Side-chain swaps in a minibinder against the UPF0102 protein TheveDRAFT_0412

The target was the UPF0102 protein TheveDRAFT_0412 from Thermanaerovibrio.

Target sequence: MAGSGSSRGAMGERMGAEYLSQMGWRVLERNVRYPFGEIDIVAQDGSELVFVEVRLRRSNPFQEAADTVGPRKIRRLEMAARAFAESRGFRGSYRIDLLAIDEGPSGFRFELYRDITGG

Starting minibinder sequence: DEEEIAKEILKLKKKFVRLIPEAIKEVKDDEFKKYLKKMYKSFLKLFKDFIKNESLEELKRRVERFVELLEEIIEFILEERQQ

All structures and outcomes described here were predicted by computation, and none was measured in an experiment.

Trial 1. The swap K11→E reversed a charge in the binder's first helix, where the lysine had no steady contact with the target. The variant was predicted to bind about as well as the starting design, which remained the current lead. The glutamate made no steady contact either, so the charge probably lay too far from the target to matter.

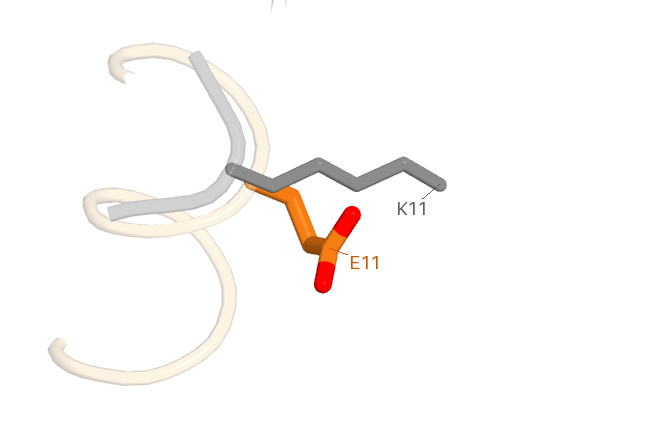
The K11→E site, with no target residue near enough to draw; close-ups show the old side chain in gray, the new one in orange and target residues in blue. Each close-up shows one of several predicted models, with close polar atoms joined by dashes; the text follows the consensus of the predictions, so the two can differ.

Trial 2. The swap A6→R, also in the first helix, replaced an alanine that lay clear of the target. Set against the current lead, the variant's predicted binding was superior, and it became the new lead. The arginine formed no lasting contact, while binder I73 lost its packing against target M79. The contacts did not explain the gain.

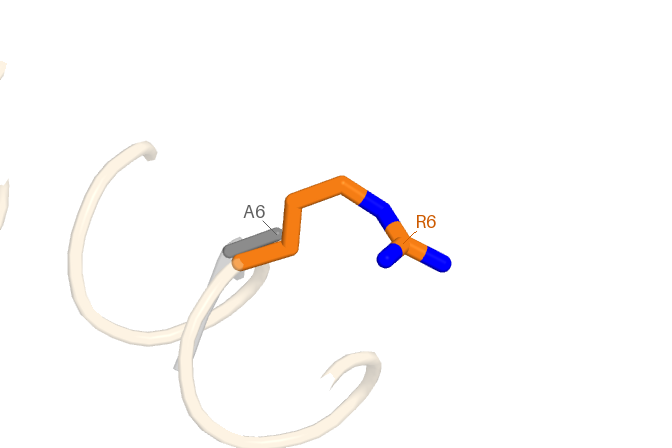
The A6→R site, with no target residue within drawing range.

Trial 3. In the third helix, binder R65 made a hydrogen bond to the backbone of target F90. The binder was altered by R65→F. Its modelled grip was thereby loosened, and the swap was dropped. The ring lay against target R82 and E86, and binder E68 gained a salt bridge to R82. However, the hydrogen bond was gone, and binder R61 now sat close to target R91, another positive charge. That repulsion, or a poor fit of the ring among its neighbors, may have outweighed the new packing.

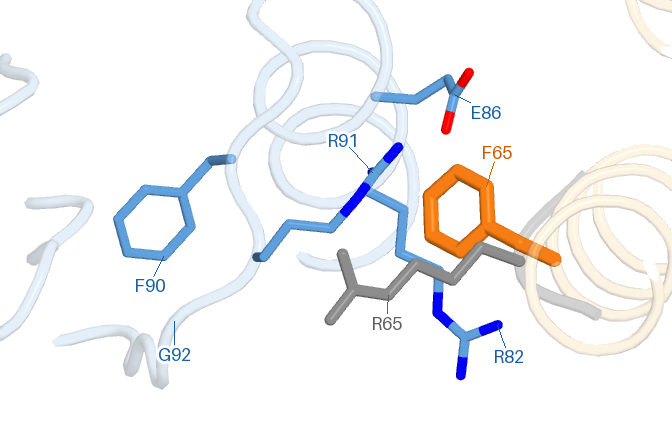
R65→F with target R82, E86, F90, R91 and G92.

Trial 4. Binder R61, in the third helix, had no steady partner in the current lead. Given R61→W, predicted binding rose, and the swap was carried forward. The tryptophan packed against the target loop at G89, F90 and R91. Binder I73 regained target M79, while binder L69 lost it and binder R65 gave up its hydrogen bond to F90. A broad, flat indole can cover both exposed backbone at a glycine and the hydrocarbon stem of an arginine, which probably suited this loop.

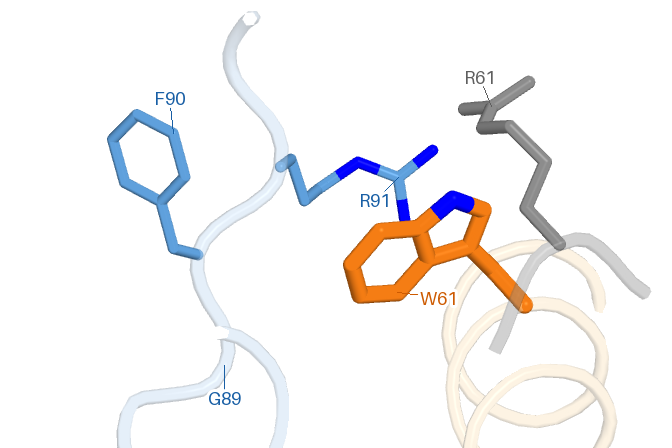
R61→W with target G89, F90 and R91.

Trial 5. The swap Y35→W enlarged a ring in the binder's second helix that packed against target Y34, P35 and F36. Relative to the current lead, computed binding deteriorated, and the tyrosine stayed. The tryptophan kept P35 and F36 but missed Y34. Binder F32 and F76 both lost target F36, with F76 picking up target R72 and R75, and the salt bridge from binder E75 to target R75 broke. In this setting the larger ring seemed to disturb the aromatic cluster around F36.

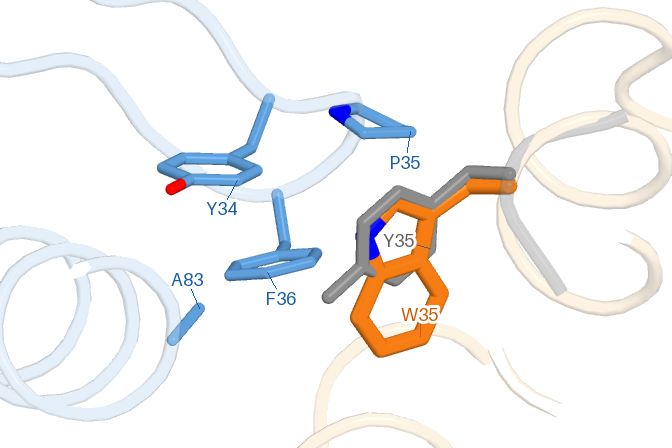
Y35→W with target Y34, P35, F36 and A83.

Trial 6. The swap R65→F was made on the lead that carried W61, where binder R65 only grazed target E86. The prediction was that recognition would deteriorate sharply, and the lead was unchanged. No reliable bound arrangement emerged, so there were no new contacts to read. The arginine had no hydrogen bond to F90 left to lose, which suggested that the trouble lay in accommodating the ring, perhaps beside the binder's bulky W61, F66 and L69.

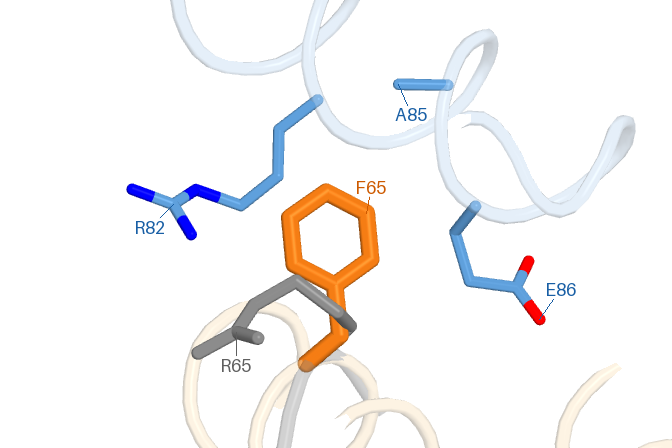
R65→F with target R82, A85 and E86.

Trial 7. The swap F66→K replaced a third-helix ring that rested against target E86. The variant was predicted to bind about the same, and it was not adopted. The lysine still packed against E86 and added a salt bridge to it. Meanwhile, binder R62 lost its own bridge to E86, binder E58 stopped packing against target R91, and binder I73 lost target M79. One positive partner for E86 had apparently been traded for another, with little net effect.

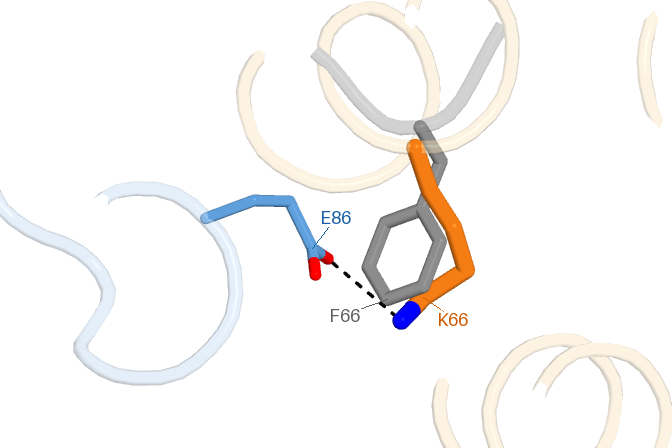
F66→K with target E86.

Trial 8. Three swaps were made together in the third helix: E58→S, R62→G and L69→F. Binder E58 had packed against target R91 and formed a salt bridge with it, R62 had bridged to target E86, and L69 had rested on target A83. Set against the current lead, predicted binding was far inferior, and all three were discarded. The complex could not be modelled with confidence. Removing the charge pairs, putting a flexible glycine in a helix and pressing a large ring toward A83 were all plausible causes, but the trial could not separate them.

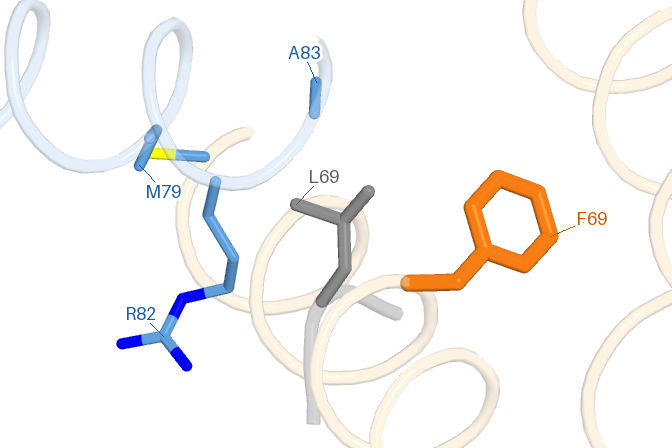
L69→F overlaid on the earlier design's pose, with target M79, R82 and A83.

Trial 9. The binder was altered by L69→V, which shortened the side chain resting on target A83. Its predicted grip weakened, and the lead kept its leucine. The valine touched target R82, A83 and E86, and binder R65 settled against E86. Lost were the bridge from binder R62 to E86, the packing of binder E58 on target R91 and that of binder I73 on target M79. The smaller residue may have let the helix shift in a way that its existing neighbors could not exploit.

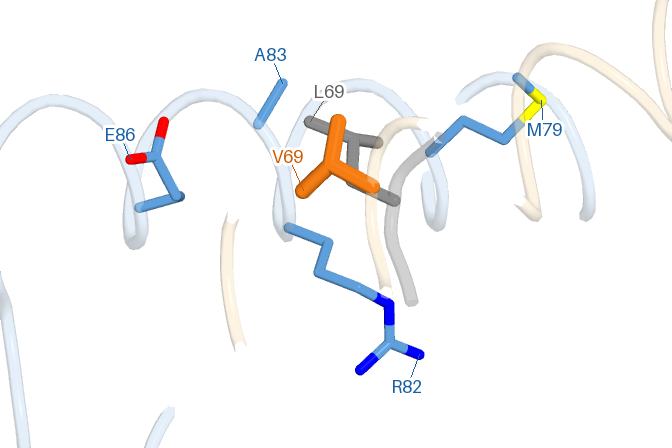
L69→V with target M79, R82, A83 and E86.

Trial 10. The swaps R65→F, F66→K and L69→V were combined. In the current lead, binder R65 brushed target E86, F66 packed against it, and L69 lay on target A83. Given all three, predicted binding rose greatly, and this variant became the lead. F65 packed against target A85 and E86, K66 both packed and formed a salt bridge with E86, and V69 touched R82, A83 and E86. The bridges from binder R62 to E86 and from binder E75 to target R75 disappeared, as did the packing of binder E58 on target R91.

On this same lead, the single swaps had been predicted to be far worse, neutral and worse, respectively, so the gain belonged to the combination. A likely reading was that a slimmer residue at 66 and a shorter one at 69 let the ring at 65 lie against the target helix, while the lysine answered the charge of E86.

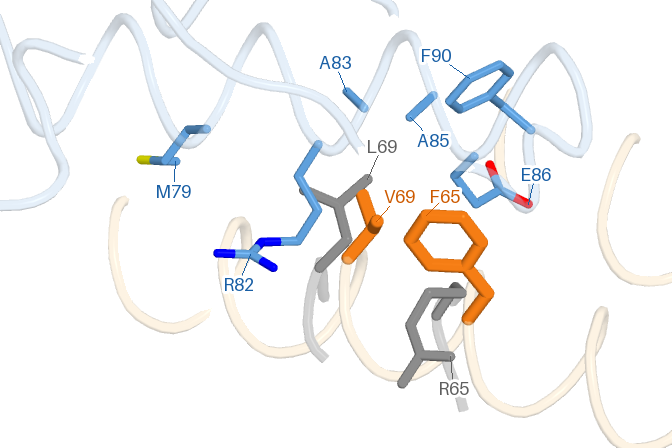
L69→V and R65→F with target M79, R82, A83, A85, E86 and F90.

Trial 11. The swap Y35→W was tried on the new lead, where the tyrosine still touched target Y34, P35 and F36. Computed binding persisted essentially unchanged, and the swap was not kept. The tryptophan again held P35 and F36 without Y34, but this time the surrounding contacts survived. That suggested the penalty in trial 5 owed more to disturbed neighbors than to the loss of Y34.

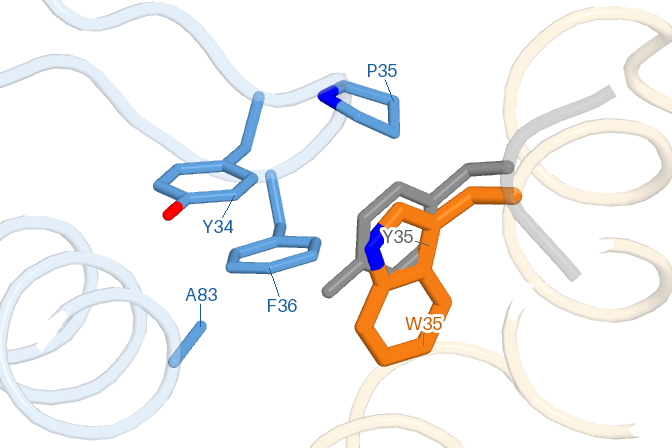
Y35→W in the lead carrying F65, K66 and V69, with target Y34, P35, F36 and A83.

Trial 12. The swap M39→Q put a polar amide in the second helix, replacing a methionine that only skimmed target E86. Recognition was expected to deteriorate, and the methionine was retained. The glutamine skimmed E86 just as lightly, so the contacts offered no explanation. The methionine may have supported hydrophobic packing within the binder.

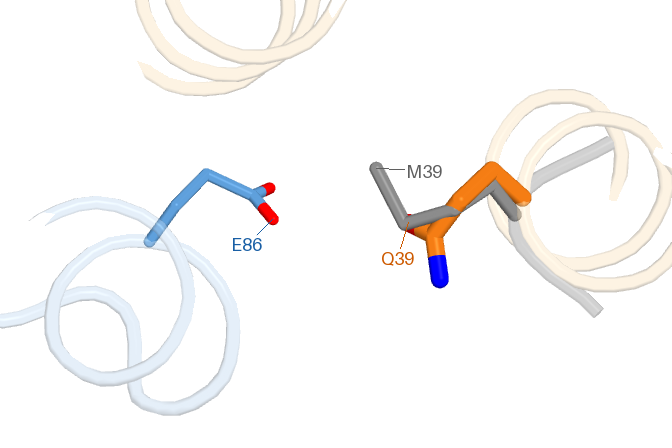
M39→Q with target E86.

Trial 13. This trial joined Y35→W and F43→V in the second helix with V67→T in the third. Binder Y35 packed against target Y34, P35 and F36, whereas F43 and V67 had no steady target contact. The variant was predicted to bind far worse and was set aside. It yielded no dependable docked structure. Because Y35→W alone had been neutral on this lead, suspicion fell on the other swaps, singly or in combination. Shrinking one hydrophobic residue and making another polar could have weakened the binder's own fold.

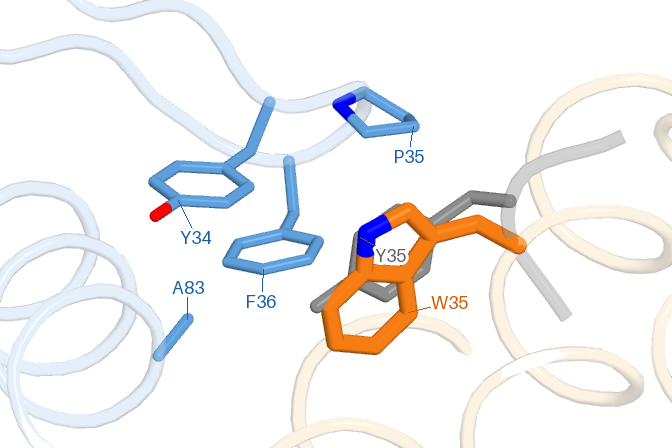
Y35→W, from the three-swap variant, with target Y34, P35, F36 and A83.

Trial 14. The swap I77→M replaced a third-helix residue with no persistent target contact. Set against the current lead, its modelled binding was indistinguishable, and the isoleucine stayed. The longer methionine reached target P35 and F36, and binder R62 touched target G89, but binder F32 lost F36. The methionine seemed to take over space at a patch that was already well covered.

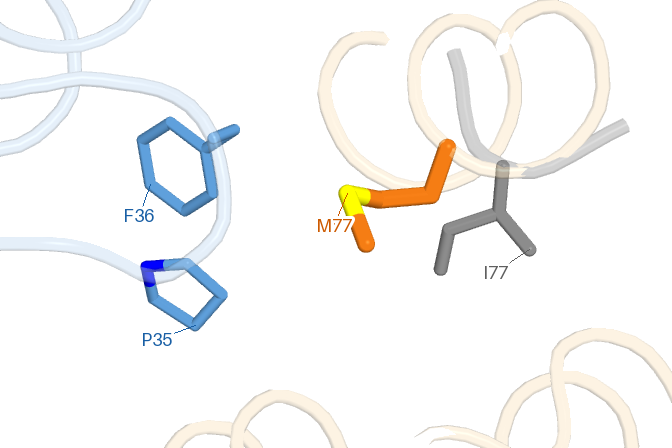
I77→M with target P35 and F36.

Trial 15. The binder was altered by W61→D, removing the ring that covered target G89, F90 and R91. Its computed grip slackened, and the tryptophan was kept. The aspartate made a salt bridge and a backbone hydrogen bond with R91. Binder E68 also bridged to R91 and binder F65 packed against it, while binder E58 lost its bridge there and binder V69 left target A83. Exposed polar pairs compete with water, and these evidently could not replace the broad packing of the indole. Both arginine and aspartate had now fared worse than tryptophan at this position.

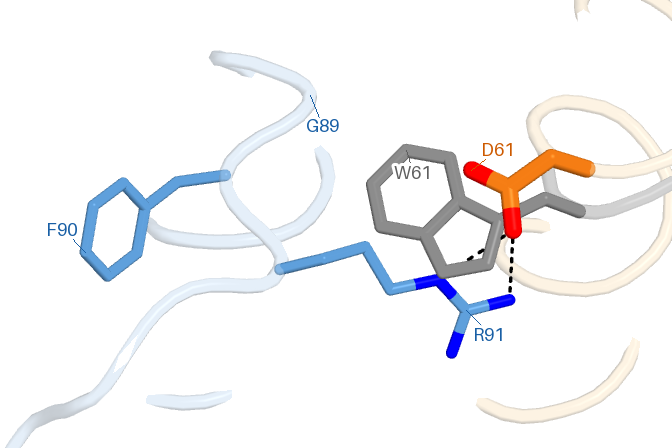
W61→D with target G89, F90 and R91.

Trial 16. The swaps K60→H, F76→M and Q82→R were all made in the third helix. Binder F76 packed against target F36, R76 and M79, while binder K60 and Q82 had no steady partners. Given these swaps, predicted binding stayed level, and none was carried forward. Binder M76 kept target F36 and M79 but lost R76, and the other new residues stayed out of contact. Binder F65 replaced V69 against target R82, and binder R62 touched target G89. A flexible hydrophobic chain appeared able to do much of the ring's work.

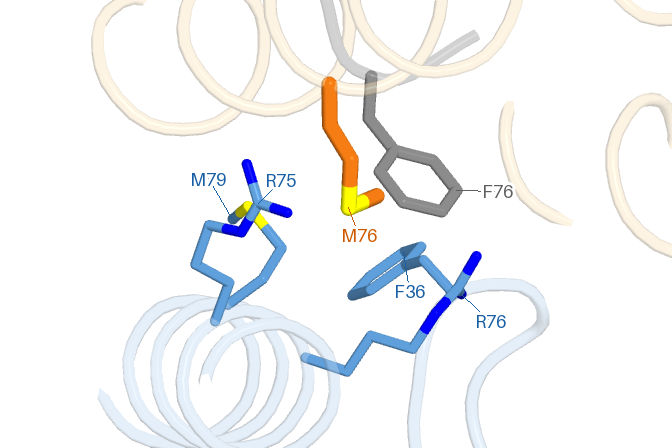
F76→M with target F36, R75, R76 and M79.

Trial 17. The swaps Y35→W and F76→M were combined with E54→M in a binder loop. Y35 had touched target Y34, P35 and F36, F76 had touched target F36, R76 and M79, and E54 had no steady contact. Relative to the current lead, computed binding held about even, so the lead stood. W35 reached all the tyrosine's partners, M76 packed against target F36, R75 and M79, and M54 stayed clear. Binder F65 gained target R82 as V69 lost A83. The patch around F36 seemed to accept different large hydrophobic residues without rewarding the exchange.

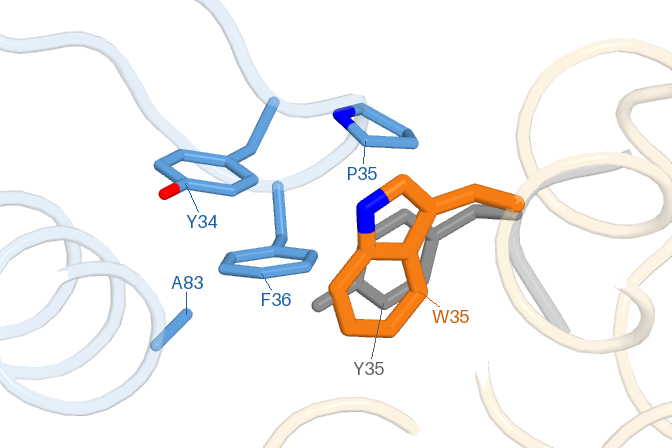
Y35→W, as combined with E54→M and F76→M, with target Y34, P35, F36 and A83.

Trial 18. The swaps K66→M, E79→M and E80→I made three charged residues of the third helix hydrophobic. Binder K66 had packed against and bridged to target E86, E79 had bridged to target R75, and E80 to target R72. Recognition was predicted to deteriorate severely, and the swaps were rejected. No trustworthy binding arrangement was found. Leaving those target charges without their partners was a likely cause, although no single swap could be blamed.

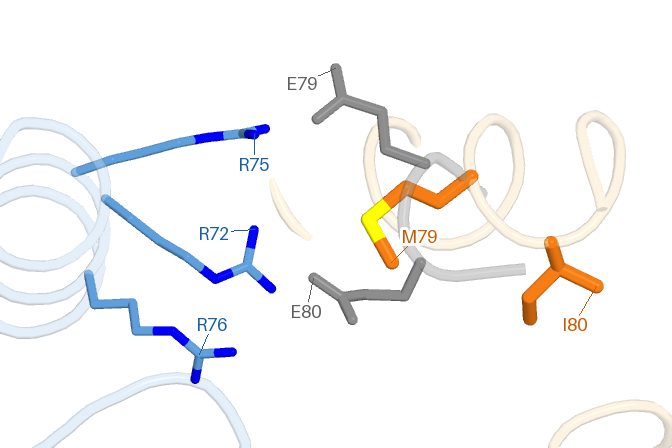
E79→M and E80→I overlaid on the earlier design's pose, with target R72, R75 and R76.

The best design overall was that of trial 10, carrying A6→R, R61→W, R65→F, F66→K and L69→V. It was predicted to bind far better than the starting design, with a confidently modelled interface.

Final sequence: DEEEIRKEILKLKKKFVRLIPEAIKEVKDDEFKKYLKKMYKSFLKLFKDFIKNESLEELKWRVEFKVEVLEEIIEFILEERQQ

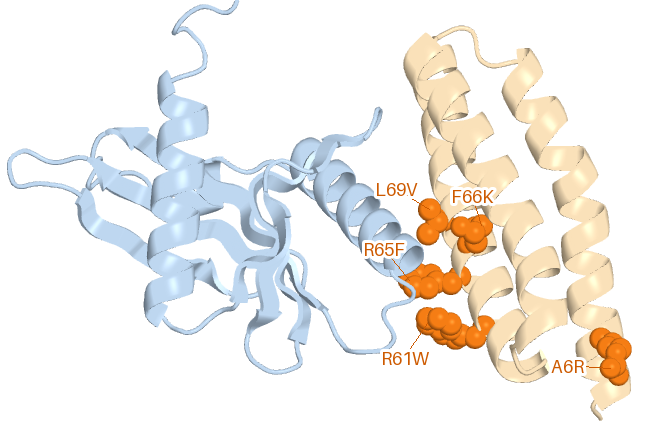
The whole final complex, with the target in pale blue, the binder in pale orange and the side chains that differ from the start as orange spheres.

The predictions favored a binder that covered two areas of the target with nonpolar side chains. At the loop from G89 to R91, they favored a broad aromatic residue at binder position 61 over either charged residue tried. Along the adjoining target helix, from R82 to E86, they favored a ring at 65, a lysine at 66 and a small branched residue at 69, installed as a set. The second area, target Y34, P35 and F36 with nearby M79, was covered mainly by binder F32, Y35, I73 and F76. Large hydrophobic side chains suited it, and neither tryptophan at 35 nor methionine at 76 or 77 offered a predicted advantage.

Around this packing, the favored design met the target's arginines with glutamates: binder E58 with R91, E72 with R82, E79 with R75 and E80 with R72. The predictions argued against stripping several charge pairs at once, trading the ring at 61 for a salt bridge, or introducing F65 or V69 alone. They also counseled caution in making hydrophobic residues such as binder M39, F43 and V67 smaller or more polar, even though these had little or no contact with the target.